# Shaping a nanobody against an X8 domain

## The starting interface

The target is an X8 domain-containing protein from flowering plants (Mesangiospermae), and the binder is a nanobody. Computation supplies every structure here and every verdict on binding; nothing is measured.

Target: MMSPNFPRILLLALSFHALMLQKSEGQFEEWCIADEQTPDDELQRAMDWACGKGGADCSKIQMNQPCYMPNTIRDHASYAFNDYYQKFKHKGATCYFNAAALITDLDPSQHSCKFDYLP

Starting design: QVQLQESGGGLVQSGGSLRLSCAASRNDIIFKLMGWYRQAPGNQRELVASISYSGRPVYVDSVKGRFTISRDIAENTVYLQMNSLNPEDTAVYYCKGLVYADGEQVRYWGKGTQVTVSS

Backbone model:
Amino acid sequence: MMSPNFPRILLLALSFHALMLQKSEGQFEEWCIADEQTPDDELQRAMDWACGKGGADCSKIQMNQPCYMPNTIRDHASYAFNDYYQKFKHKGATCYFNAAALITDLDPSQHSCKFDYLP
Amino acid sequence: QVQLQESGGGLVQSGGSLRLSCAASRNDIIFKLMGWYRQAPGNQRELVASISYSGRPVYVDSVKGRFTISRDIAENTVYLQMNSLNPEDTAVYYCKGLVYADGEQVRYWGKGTQVTVSS
Repeated sequence: MMSPNFPRILLLALSFHALMLQKSEGQFEEWCIADEQTPDDELQRAMDWACGKGGADCSKIQMNQPCYMPNTIRDHASYAFNDYYQKFKHKGATCYFNAAALITDLDPSQHSCKFDYLP
Repeated sequence: QVQLQESGGGLVQSGGSLRLSCAASRNDIIFKLMGWYRQAPGNQRELVASISYSGRPVYVDSVKGRFTISRDIAENTVYLQMNSLNPEDTAVYYCKGLVYADGEQVRYWGKGTQVTVSS
């Protein structure tokens, strides 16, 4: 606290601290997974978009890959949605998929299947 | 606009039980996901448990087998039954709800309820 601009520096530090605290409180590690109420046919269409034009890497949900099991449309869609979201969230992507997906604060990784979280 | 109100906190001896409730001020709002979080002094707020609209619960490891989350869809209320409490469970417990509004996910937080576990 030795700056001749202490009031201004303190305001900047408080603003930065408040912004960091706000981001910390609203910046839980978050994943994008399938909404349980979404029918399988809607999940399939959303997953096809995510894996194709959406640019998600869906190689890990293929047979003999780490995220193949459980072999359900819902678990595969959750992986694809999250890969898309984590990669592109800072470029305007949202966890929406025509309401097929939702945000969770609980790491959905299981056994051999790791769901990334990218800061 | 919806408000979440927690109740059921208080002082309890180690080994005791408490049941927290969190009621929404409106029952025409559908929460896709509801959860309990806690914050001890000097710590970040952390997830304790979450429950989906269909009633599927998820727990962090530190509370598995001791805590039970449940919800009443008709009353738009979520509960946390806390058994075998120990002093490390002392915290302010917050309710969180997640809804979709206009293609976005909106989060609501309760004001919190204090839980104090004495040794």

Numbering is sequential along each chain, rather than following an antibody scheme. Binder K32 in CDR1, and K96 and R107 in CDR3, form salt bridges with target D35, D105 and E30, respectively. In CDR2, S52 and S54 hydrogen-bond to target E36. Framework residues Y37, R45 and W109 gather around target F28.

Each variant is built on, and compared with, the current lead, initially this design. Replacements always refer to the binder.

## Polar contacts of CDR3

Does K96Y improve recognition of the target? Prediction: no, recognition worsens.

Lysine pairs with target D105, which neutral tyrosine cannot do electrostatically. The variant has no reliable docking, so blaming the lost charge is an inference.

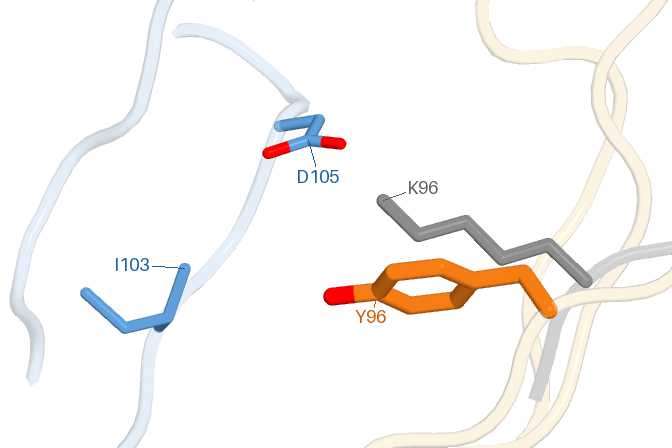
K96Y near target I103 and D105, with the old side chain gray, the new one orange and target residues blue. The close-ups each come from a single predicted structure, whose polar contacts are dashed; the discussion ignores those that don't recur across predictions.

Is the G103K+R107Q variant a weaker or stronger partner? Prediction: weaker, it appears.

Binder G103 only grazes target Y96, whereas R107 bridges to target E30. Losing that pairing could hurt, but the replacements come together and the model cannot place this variant confidently.

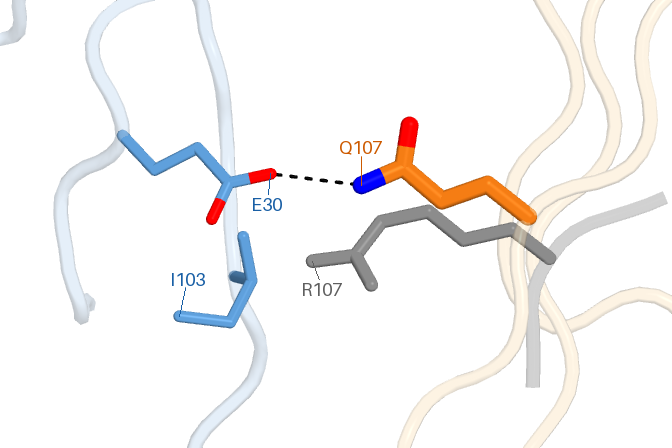
R107Q beside target E30 and I103.

Could you check whether Q105R gives the target a stronger partner? Prediction: no, a weaker one.

The glutamine lies against target L102 and I103 and hydrogen-bonds to the backbone of target C95 and I103. Arginine yields no dependable pose, perhaps because it is too long for the space.

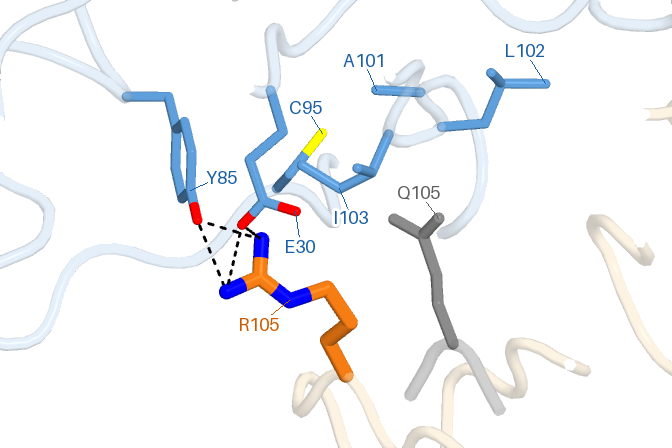
Q105R among target E30, C95, L102 and I103.

Is binding preserved, improved or reduced following R107P? Prediction: reduced.

Proline removes the charge that meets target E30 and also constrains the backbone. With the docking uncertain, either could be responsible.

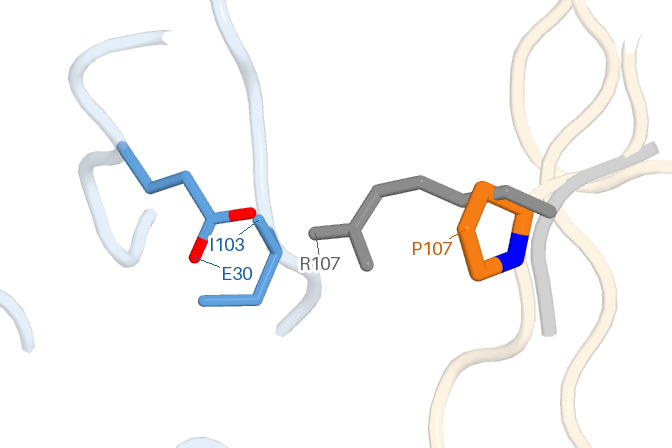
R107P near target E30 and I103.

## CDR2 and CDR3 together

Any binding benefit from S54T+R56S+Y100W? Prediction: none; the combination is a liability.

In the current lead, S54 bonds to target E36 and R56 brushes it, while Y100 rests on target Y96 and bonds to the backbone of target A101. Tryptophan lacks tyrosine's hydroxyl, but no trustworthy pose emerges and no single replacement can be blamed.

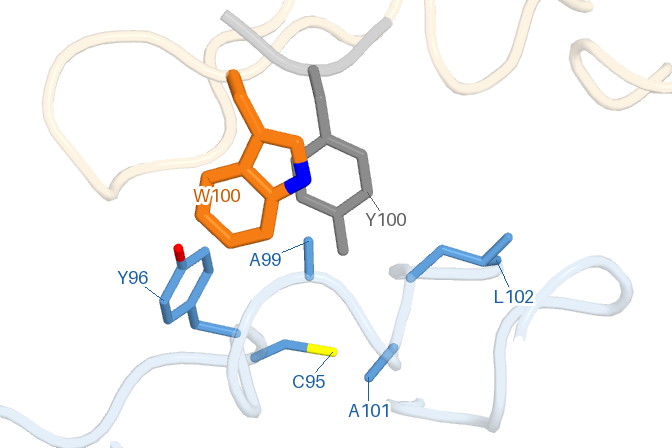
Y100W beside target C95, Y96 and A101.

Does S54G+L98Y+G103E confer improved recognition? Prediction: yes, by a large margin.

Binder L98 scarcely reaches target L102 and I103; Y98 packs against I103 and hydrogen-bonds to target E30 and D105. Binder E103 settles on target Y96 and bonds through its backbone to target T94. Glycine gives up serine's bond to target E36. Elsewhere, binder K32 trades its bond to target Q37 for one to the target's A99 backbone, and Y100 gains one to the target's C95 backbone. The fuller CDR3 contact plausibly helps, though the credit cannot be divided. All three replacements carry forward.

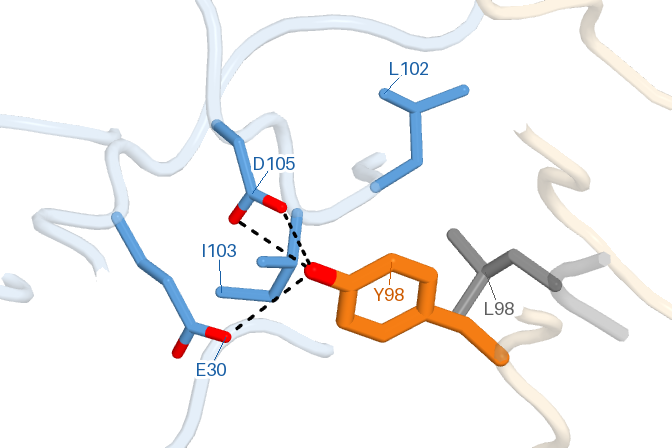
L98Y among target E30, L102, I103 and D105.

## Around CDR1 and CDR2

Does V58A make a weaker or stronger partner? Prediction: stronger, it appears.

Valine leans on target L106, which alanine hardly reaches, so the contacts do not explain the gain. A58 joins the current lead.

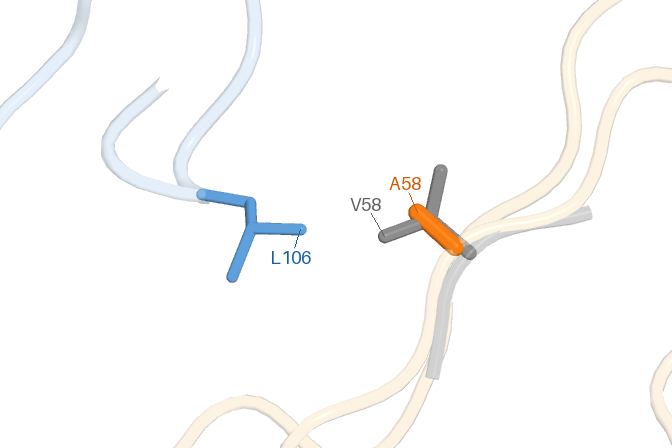
V58A next to target L106.

Would you check whether K32R+Q105A gives the target a stronger partner? Prediction: yes, a stronger one.

Arginine keeps lysine's links to target D35 and A99 and adds a bond to the target's A101 backbone. Alanine largely withdraws from target I103, where glutamine was packed. Binder Y98 now bonds to the backbone of that isoleucine instead of target E30 and D105. Y100 packs against target C95, and R56 is no longer near the like-charged target R74. Both replacements are kept, although this comparison cannot separate their effects.

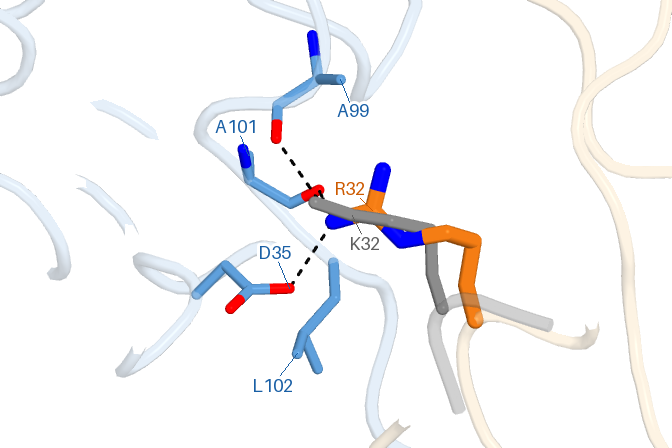
K32R with target D35, A99, A101 and L102.

Is binding preserved, improved or reduced by R56K? Prediction: preserved.

Both long, positive side chains lie against target E36, which probably makes them interchangeable. The current lead retains R56.

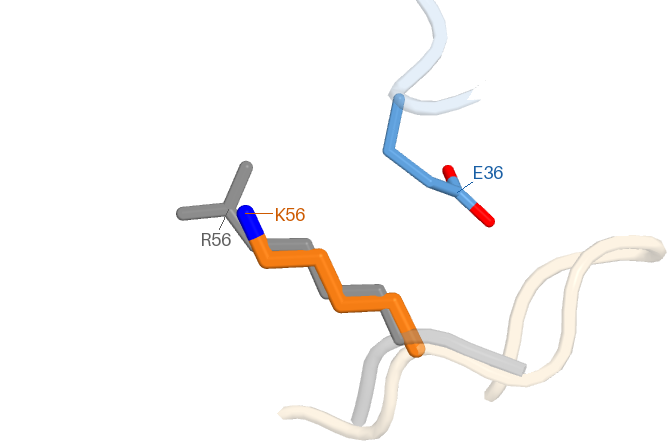
R56K beside target E36.

Any binding benefit from G54Y? Prediction: none; it is a handicap.

In the current lead, glycine's backbone hydrogen-bonds to target E36. Tyrosine loses that bond and presses against target E36 and Q37. A bulky ring may keep the loop from approaching closely.

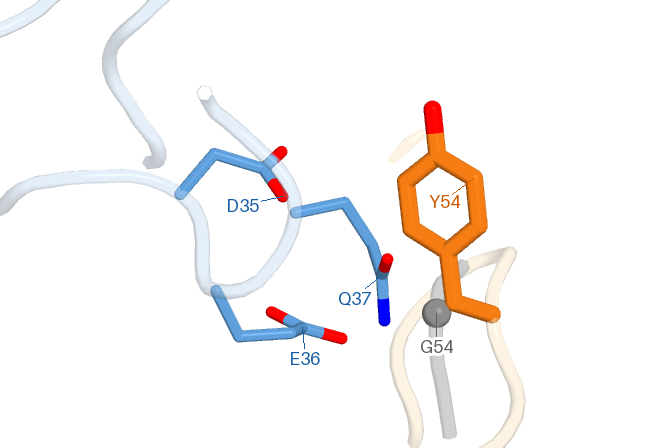
G54Y near target D35, E36 and Q37.

## Along the target's 95–103 stretch

Does Y53F+Y98F+Y100L improve recognition? Prediction: no, recognition worsens sharply.

Binder Y53 has little contact with target Q37, but Y98 and Y100 both pack against the target and bond to its backbone, at I103 and at C95 and A101 respectively. The variant removes their hydroxyls and one ring, and no credible docking remains. The CDR3 pair is the likelier cause, though neither is tested alone.

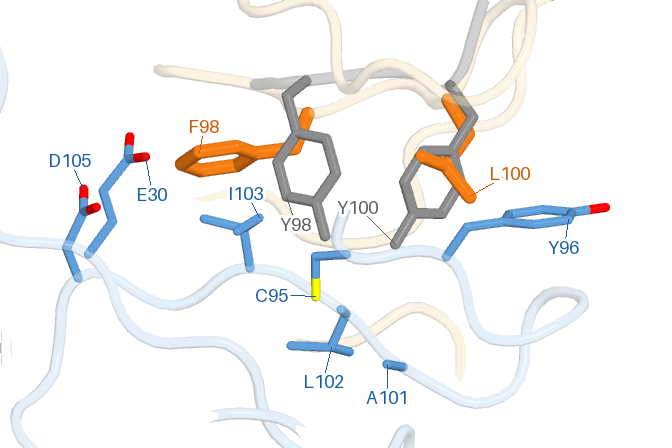
Y100L and Y98F among target C95, Y96, A101 and I103.

Is the S52V variant a weaker or stronger partner? Prediction: weaker, it appears.

Valine exchanges serine's hydrogen bond to target E36 for packing against target L102. Binder R56 gains a backbone bond to the same glutamate, apparently without compensating. A small hydroxyl seems better suited to this acidic neighbour.

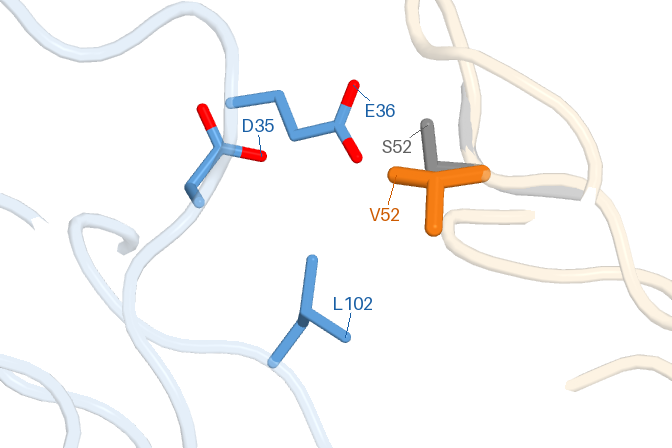
S52V near target D35, E36 and L102.

Can you check whether A105L gives the target a stronger partner? Prediction: no, a much weaker one.

Leucine fills the space beside target I103, but binder Y98 loses its backbone bond there and returns to target E30 and D105. Together with the Q105R result, this suggests that bulk at binder position 105 crowds the interface.

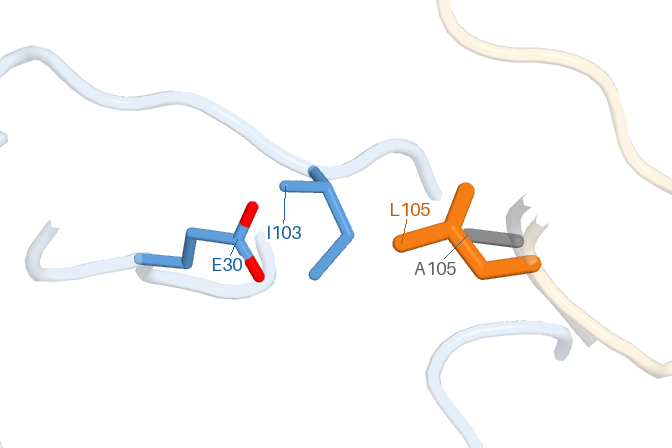
A105L beside target E30 and I103.

## Facing the acidic side chains

Is binding preserved, improved or reduced following K96N+E103A+R107W? Prediction: greatly reduced.

The salt bridges to target D105 and E30 disappear, as does binder E103's packing on target Y96. The nanobody docks differently: W107 meets target Q62, M63 and Y68, N96 skims target Q62, and A103 makes a backbone bond with target I73. The two lost charges may have been holding the original orientation.

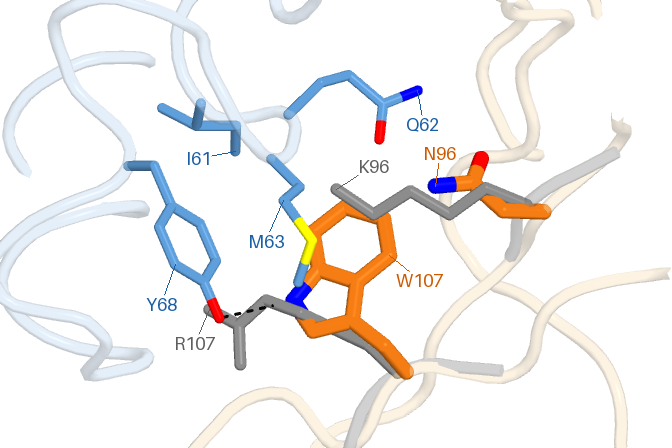
R107W and K96N near target Q62, M63 and Y68, with the old binder laid onto the new pose.

Any binding benefit from S52K+Y100E? Prediction: none; it is a severe liability.

Lysine replaces the small hydroxyl that bonds to target E36, and glutamate puts a charge where a ring lies on target C95 and Y96. The variant cannot be positioned with confidence, and either replacement could be at fault.

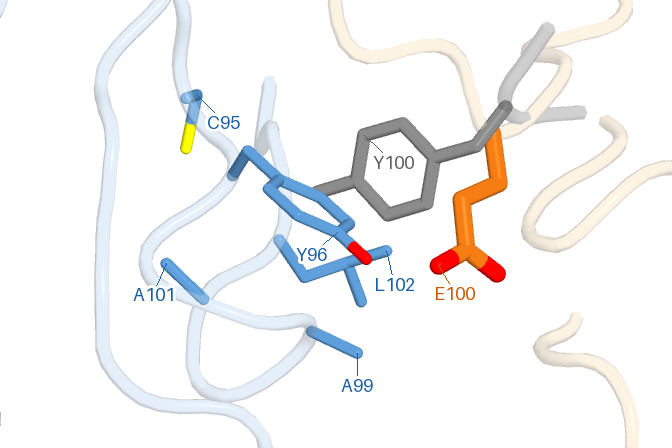
Y100E among target C95, Y96 and A101.

Does R32K confer improved recognition? Prediction: yes, recognition improves.

Lysine keeps the links to target D35 and A99, drops the bond to target A101, and packs against target D35 and L102. That snugger fit may outweigh binder Y37's lost packing on target D105 and R56's return toward target R74. The reversal is kept. It also isolates Q105A as the helpful half of K32R+Q105A.

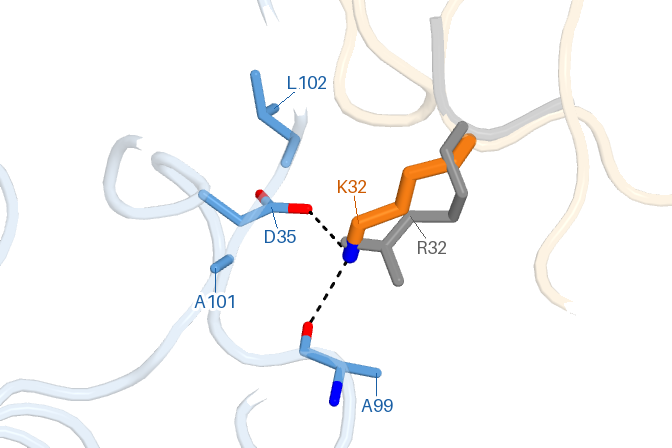
R32K with target D35, A99, A101 and L102.

## What this target wants

The best design carries S54G+V58A+L98Y+G103E+Q105A. It has a confidently modelled interface and is predicted to bind far better than the start.

Final design: QVQLQESGGGLVQSGGSLRLSCAASRNDIIFKLMGWYRQAPGNQRELVASISYGGRPAYVDSVKGRFTISRDIAENTVYLQMNSLNPEDTAVYYCKGYVYADEEAVRYWGKGTQVTVSS

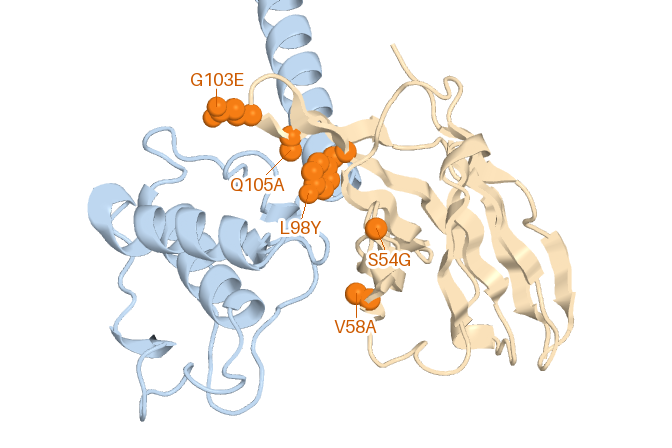
The final complex, with the target pale blue, the binder pale orange and side chains that differ from the start as orange spheres.

The predictions favor positive side chains at binder positions 32, 96 and 107, facing target D35, D105 and E30, with lysine preferred over arginine at 32. They favor serine at binder 52 for target E36, and tyrosines at binder 98 and 100 that combine packing with bonds to the target's backbone, although those tyrosines are only changed alongside other replacements. Binder E103 rests on target Y96, and the unaltered framework covers target F28 and L106.

Elsewhere on the binder, the predictions favor small residues: glycine at 54 and alanine at 58 and 105. Position 56 accepts lysine or arginine. They argue against removing the salt bridges, trading the hydroxyl at 52 for hydrophobic contact, or adding bulk at 54 or 105.